The surface this nanobody covers is mostly helical, with aromatic and aliphatic side chains running down to a strand and polar and charged residues around them. It belongs to our target, a CesT family type III secretion system chaperone from Oxalobacteraceae.

Here is the target: MSNLQYTKLIEDFCADCGMDPALLMDGGPIGIDGVNFSLVFNESVDPDLLFIYCVFGEIEAGKGLEVYRNLLKTNMYLYDGAGPVFTLCSLTGRVILARHCRLDQLGVKELSEILTTDTTQAKTWQAEYLTLVAQ

And here is the starting binder: QVQLVESGGGLVQAGGSLRLSCAASGISFGYAILAWYRQDPGKQRALVARIDIIGRTEYDDSVKGRFTISRDNAKNTVHLQMNSLKPEDTAVYYCNAYIPLYDREYWGQGTQVTVSS

Predicted complex (target, then binder):
């Protein structure tokens, strides 16, 4: 049932935006306005959840201390047991906003709203980060 | 350019009500912690009410039960409903937004609230 919900969501979303669903079902990246996302479903981890990872950007070596502090402070205010969390990719050090959604509560409209909202926040953060580190 | 613009202040009789509004341009309130502060002549600004990113609220003890902070992220606004006003509530009220994601704080220009006996 959850695999069918995931498959239908991806097919419907891809039909809406003109993409090949096979690319997304492998966890391949989707770009919106220059912001990359991964939509990840793994039945072995949790058959009821879709994980959404939004890449906010990279941090130059040696310039991360204030940025990491700000990410942790933001995480405290976002926490409600189900909300998103800022984290770092262990391989690349990229800033990632990670969230999960219940598949039985997630349609194309809700997915599109999440992707649009996170894109806007990522672009704003990128602009503010460049200003912060230039000082 | 970020601007916070307050409105809704003015003169009101004791026991009356006012609704302060603050609208933002140049910034989204989506990841903002929003607050109203007051300032009396010659004193530092003092917190009146705060509402965080997920809607948790905090009030100064003197206004609990009388004032309500609320936010509307779709309209990029924050409000302070002020009921049962007392002469002691007379002050300049300032809208404040803090965005922990990039550690920026913004202030409005302030709006005068005057409560007459």
């Amino acid at each position: 049932m959850s695999n069918l919900q995931y498959t239908k969501l991806i097919e419907d979303f891809c039909a809406d935006c003109g993409m090949d669903p096979a690319l997304l079902m492998d966890g391949g990246p989707i770009g919106i306005d220059g912001v990359n996302f991964s939509l990840v479903f793994n039945e072995s981890v949790d058959p009821d959840l879709l994980f959404i990872y939004c890449v906010f950007g990279e941090i130059e070596a040696g310039k991360g201390l204030e940025v990491y502090r700000n990410l942790l402070k933001t995480n405290m205010y976002l926490y409600d047991g189900a909300g998103p969390v800022f984290t770092l990719c262990s391989l690349t050090g990229r800033v990632i906003l990670a969230r999960h959604c219940r598949l039985d509560q997630l349609g194309v409209k809700e997915l599109s709203e999440i992707l649009t909202t996170d894109t806007t926040q990522a672009k704003t953060w990128q602009a503010e980060y460049l200003t912060l580190v230039a000082q | 350019q970020v601007q916070l613009v307050e409105s809704g202040g003015g003169l009101v009789q004791a026991g009356g009500s006012l609704r302060l509004s603050c609208a933002a341009s140049g910034i989204s309130f989506g990841y903002a912690i929003l607050a109203w502060y007051r300032q009396d002549p010659g004193k530092q600004r003092a917190l009146v009410a705060r509402i965080d990113i997920i809607g948790r609220t905090e009030y100064d003890d003197s206004v609990k039960g009388r004032f309500t902070i609320s936010r509307d992220n779709a309209k990029n606004t924050v409000h302070l409903q002020m009921n049962s006003l007392k002469p002691e509530d007379t002050a300049v009220y300032y809208c404040n937004a803090y965005i922990p994601l990039y550690d920026r704080e913004y202030w409005g220009q302030g709006t005068q609230v005057t409560v007459s006996s």

Numbering runs sequentially along each chain, not by an antibody scheme. At the outset, the binder's CDR1 reaches target L78, F86 and Q121, CDR2 lies against Y77, and CDR3 stretches from K73 to E128. The structures and binding changes we will see are all a computer model's predictions, not observations. Each mutant is made from the baseline, the best design so far, and compared with it.

We begin with Y31R+P100D+L101P. Binder Y31 rests on target L78, F86 and Q121, and P100 on T74 and Y77. Binder L101 touches T74, F86 and W125, and its backbone hydrogen-bonds to T74. Computed binding goes down sharply, and the mutant cannot be placed reliably. Two charges arrive on a largely nonpolar surface and proline removes a backbone NH, so any of the three could be responsible.

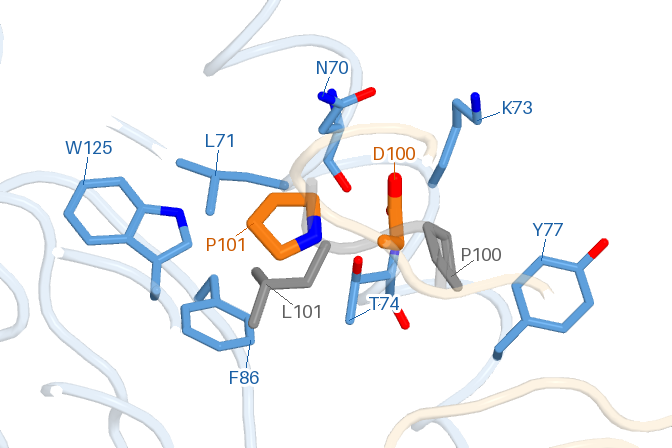
L101P and P100D are laid onto the earlier pose near target T74, Y77 and W125, with old side chains gray, new ones orange and target residues blue. Throughout, dashed lines are the polar contacts of just the one model drawn; the text counts only contacts that most of the models share.

Next comes I54D+P100T. Binder I54 lies against target L78 and D80, while P100 sits on T74 and Y77. Predicted binding is reduced. The new arrangement is uncertain, but aspartate may repel target D80, and threonine may loosen a loop that proline holds in shape.

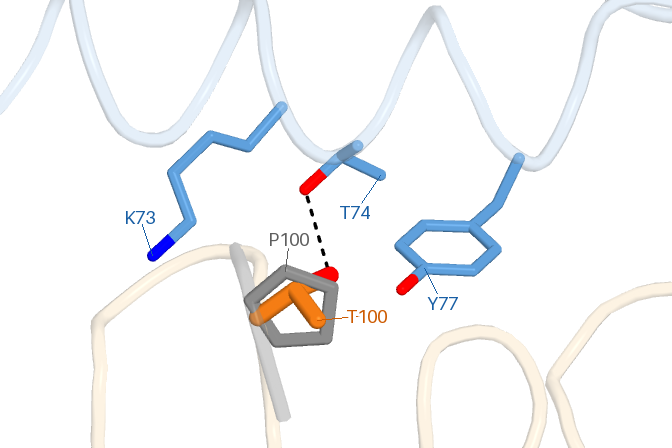
P100T is shown with target K73, T74 and Y77.

In I33W+D52W, both mutations face target Y77, which binder I33 packs against and D52 only grazes. The result is a large drop in computed binding. No dependable pose emerges, perhaps because two tryptophans are too bulky to fit around that tyrosine.

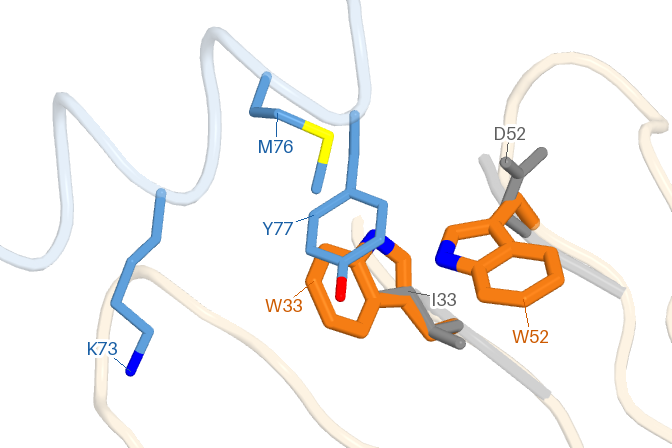
I33W and D52W are overlaid on the earlier pose beside target K73, M76 and Y77.

Now take D52S+Y102L. Binder D52 has just that glancing contact with target Y77, and Y102 leans on T124 and E128. Predicted binding is essentially unchanged, so the baseline stays. The serine makes no lasting contact, and the leucine meets target W125 and E128. Elsewhere, binder Y31 gains a hydrogen bond to target D118, while R56 loses its bond to the Y77 backbone. Such gains and losses may cancel.

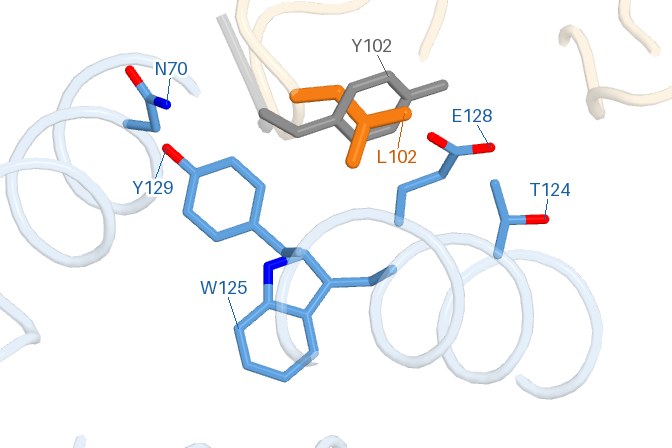
Y102L appears among target T124, W125, E128 and Y129.

I33D+Y106F replaces the isoleucine on target Y77 and a tyrosine that skims target E128. Computed binding falls a long way. With no trustworthy pose, we can only suspect that aspartate is a poor substitute for a hydrophobic side chain against the Y77 ring.

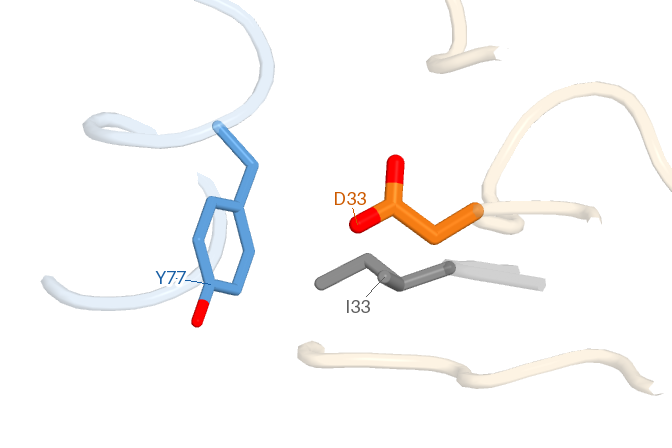
I33D is drawn beside target Y77.

What about I54W+R104Y? Binder I54 touches target L78 and D80, and R104 forms a salt bridge with E128. Predicted binding is greatly reduced, and the binder's position becomes unclear. Tyrosine cannot keep the salt bridge, and tryptophan may crowd the target loop, but we cannot separate the two effects.

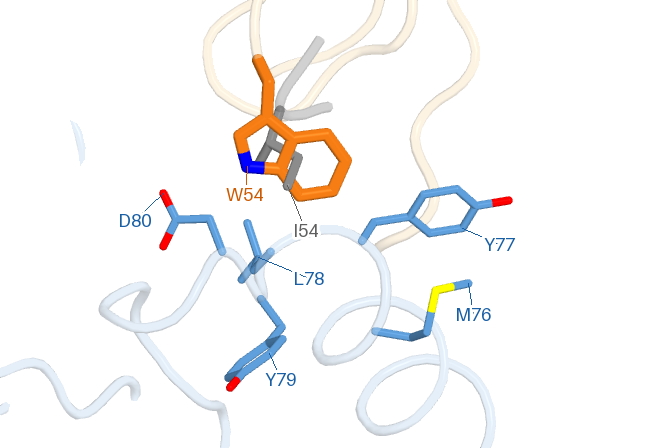
I54W is shown along target residues M76 to D80.

L101F+Y102H alters neighbors in CDR3: the leucine on target T74, F86 and W125, and the tyrosine on T124 and E128. Here computed binding goes down steeply. There is no reliable structure to inspect, though a rigid phenyl ring may not fit where leucine does, and histidine offers less nonpolar surface than tyrosine.

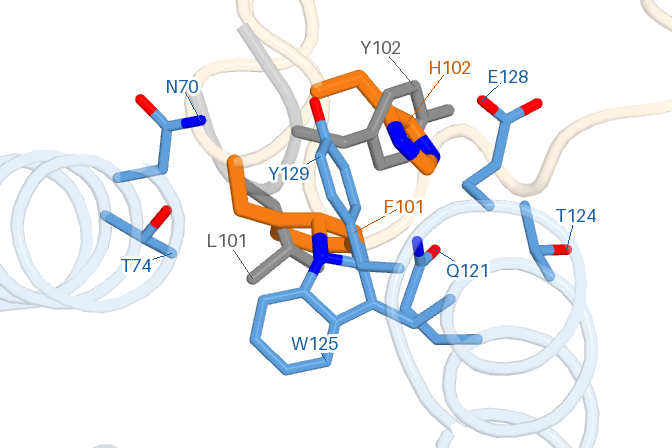
L101F and Y102H appear with target T74, T124, W125 and E128.

Consider G30H+D103S. Binder G30 hardly reaches target Q121. Binder D103 makes a salt bridge with target K73, but also sits near the like charge of E66. Predicted binding is improved, and both mutations enter the baseline. The histidine packs against target T117 and Q121, the serine just brushes N70, and binder Y98 loses its hydrogen bond to K73. Added packing, relief from repulsion, or both apparently outweigh the lost bonds to that lysine.

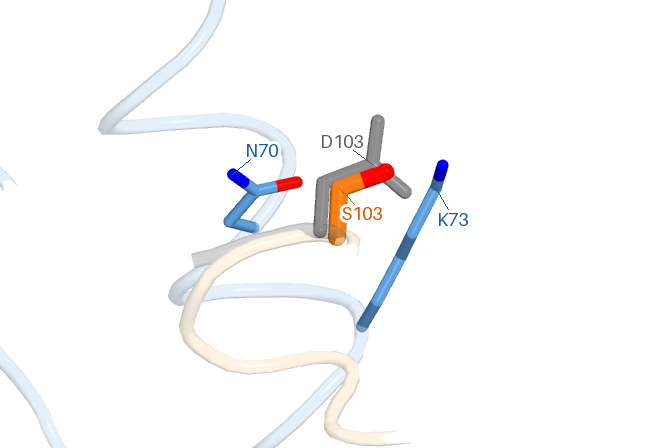
D103S is shown next to target N70 and K73.

From there we try Y31D+L101Y. Both old residues touch target F86, with the tyrosine also on L78 and Q121 and the leucine on T74 and W125. This costs a great deal of predicted binding and leaves no convincing pose. Burying an acid near target F86 is probably unfavorable, and a tyrosine at 101 may be too large.

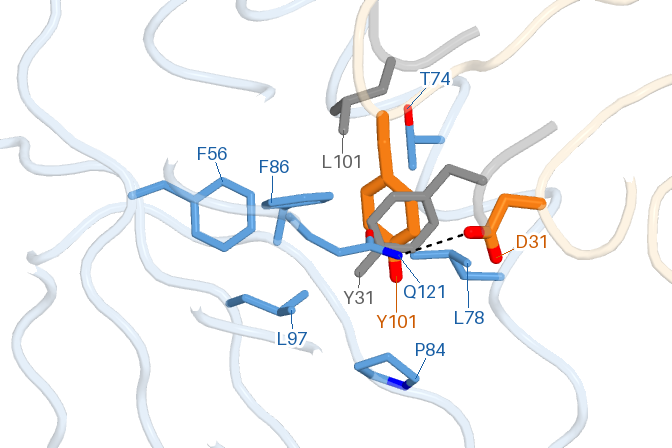
L101Y and Y31D are drawn with target F56, T74, L78, F86 and Q121.

I33T+R104H changes the isoleucine against target Y77 and the arginine paired with target E128. Computed binding goes down. Each new side chain makes only faint contact with the old partner, which suggests that shortening them gives up useful packing, charge pairing, or both.

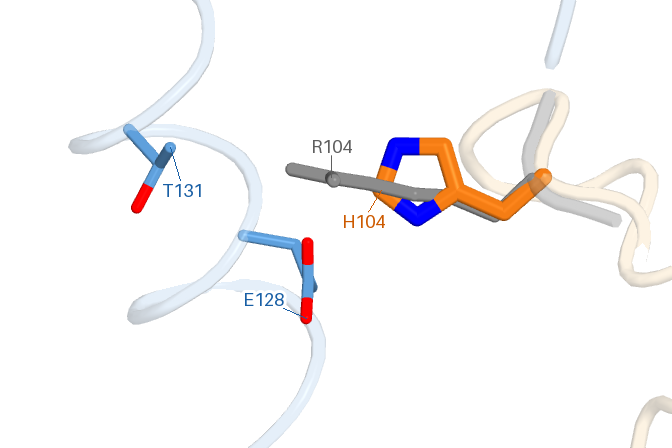
R104H appears with target E128 and T131.

We turn to S28L+Y102L. In the current baseline, binder S28 hydrogen-bonds to target Q121, and Y102 covers T124, W125 and E128. Computed binding goes up, and we carry both mutations forward. Binder L28 now lies across target Q121, T124 and W125, and L102 across W125, E128 and L132. The backbones of binder H30 and L101 gain hydrogen bonds to target Q121 and N70 respectively, and L101 also reaches L71.

The likely benefit is hydrophobic cover around target W125. Y102L brought no net gain alongside D52S, which points toward S28L, although neither mutation is tested alone.

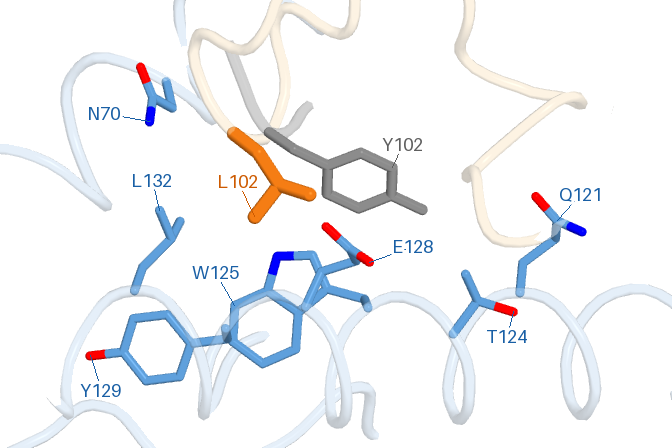
Y102L is shown with target T124, W125, E128 and L132.

Next is G26I+I54D+Y106N. Binder G26 lightly touches target T124 and E128, I54 rests on L78 and D80, and Y106 now hydrogen-bonds to E128. Predicted binding is much reduced. Neither I26 nor N106 holds a contact, and the aspartate lands near target D80. Several recent gains vanish too, including binder L101 on target L71. Charge repulsion would fit both mutants containing I54D, but the lost hydrogen bond to E128 may matter as well.

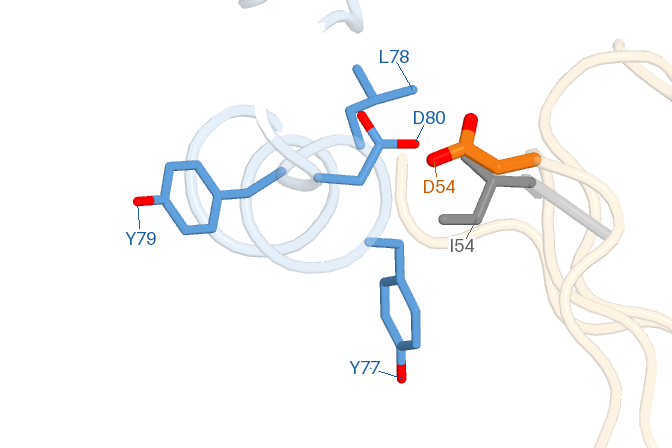
I54D is drawn beside target Y77, L78, Y79 and D80.

I27L+I53M+R104H touches all three loops. Binder I27 grazes target T124, I53 packs against Y77 and L78, and R104 by now rests on L132. Predicted binding improves, making this the baseline. The methionine keeps both contacts and adds target T74, while L27 and H104 touch what their predecessors did. Binder P100 and Y106 gain packing on target K73 and E128 respectively, whereas I54 leaves L78 and D80, and S103 loses a hydrogen bond to N70.

Methionine's flexible reach is a plausible contributor, though it is not isolated. Notice also that R104H, part of an earlier loss, has no salt bridge to break this time.

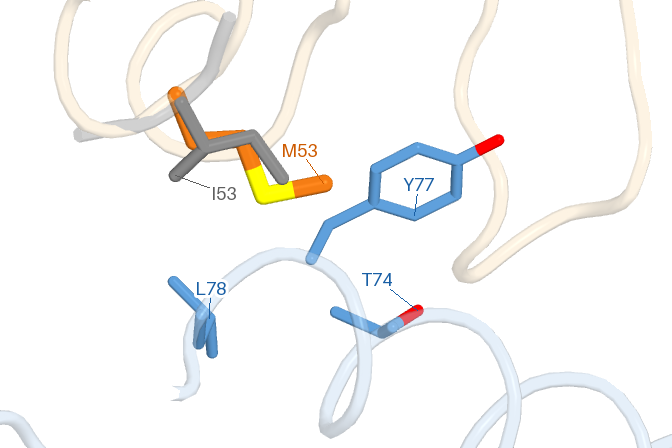
I53M appears with target T74, Y77 and L78.

In L28Y+Y31N+S103E, the old leucine lies on target Q121, T124 and W125, the tyrosine on L78, F86 and Q121, and the serine barely meets N70. Computed binding drops heavily, with no well-defined pose. Losing the ring at binder position 31 is a reasonable suspect, since all three mutants that replace it fare badly, though each carries other mutations.

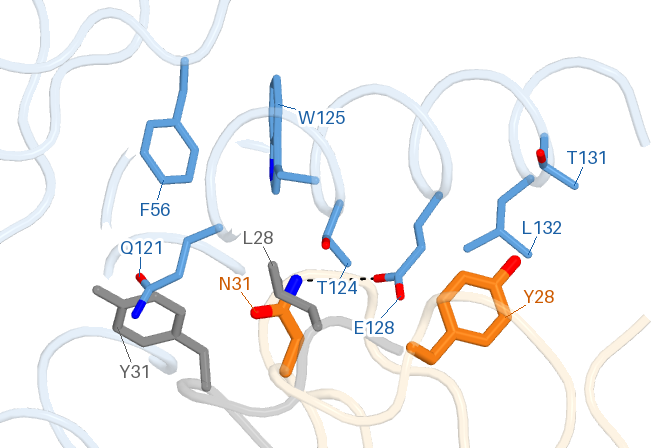
Y31N and L28Y are shown with target F56, Q121, T124 and W125.

L27G+R56G removes two side chains, a leucine that skims target T124 and an arginine that hydrogen-bonds to the backbone of target Y77. Predicted binding is strongly reduced. Binder G27, V2 and L28 form new backbone hydrogen bonds to target T124, E128 and Q121 respectively. However, G56 holds no contact, binder H30 loses its bond to Q121, M53 leaves T74, and P100 leaves K73. The missing arginine and the extra flexibility of glycine probably outweigh the new bonds.

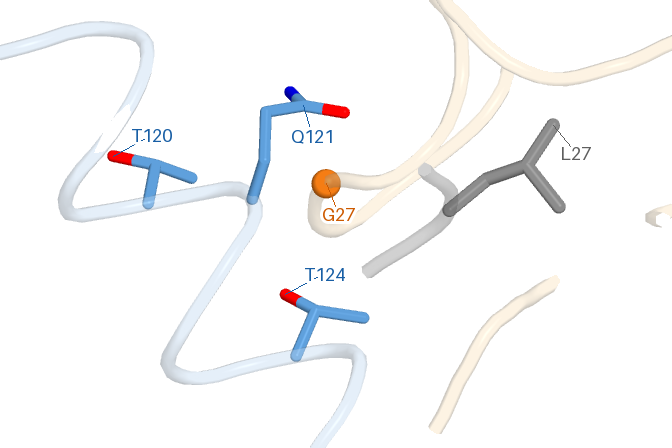
L27G is shown near target T120, Q121 and T124, with the old binder laid onto the new pose.

The best design overall is therefore I27L+S28L+G30H+I53M+Y102L+D103S+R104H, with a confidently modelled interface and predicted binding far above that of the start.

Its sequence is: QVQLVESGGGLVQAGGSLRLSCAASGLLFHYAILAWYRQDPGKQRALVARIDMIGRTEYDDSVKGRFTISRDNAKNTVHLQMNSLKPEDTAVYYCNAYIPLLSHEYWGQGTQVTVSS

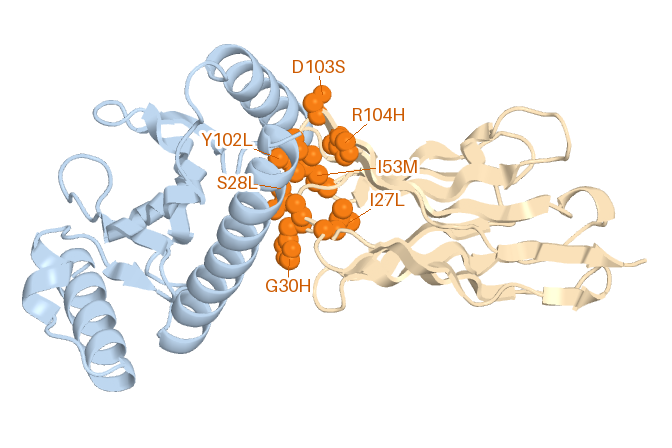
The final complex has the target in pale blue and the binder in pale orange, with side chains that differ from the start as orange spheres.

So what does this target want? Remembering that the mutations always come in groups, the predictions favor a hydrophobic center, with binder Y31 and L101 on target F86, and I33, M53 and P100 around target Y77. They favor leucines at binder positions 28 and 102 against target W125, histidine at 30 against T117 and Q121, and a small neutral residue at 103. Polar support comes from binder R56 bonding to the Y77 backbone, Y106 bonding to E128, and the backbones of H30 and L101.

They disfavor charged or small polar residues at binder positions 31, 33 and 100, an acid at 54 beside target D80, and proline or an aromatic ring at 101. They also argue against tryptophans at 33, 52 and 54, and against stripping 27 and 56 to glycine. On this surface, predicted binding does best when the central contacts are kept and moderately sized side chains extend the packing outward.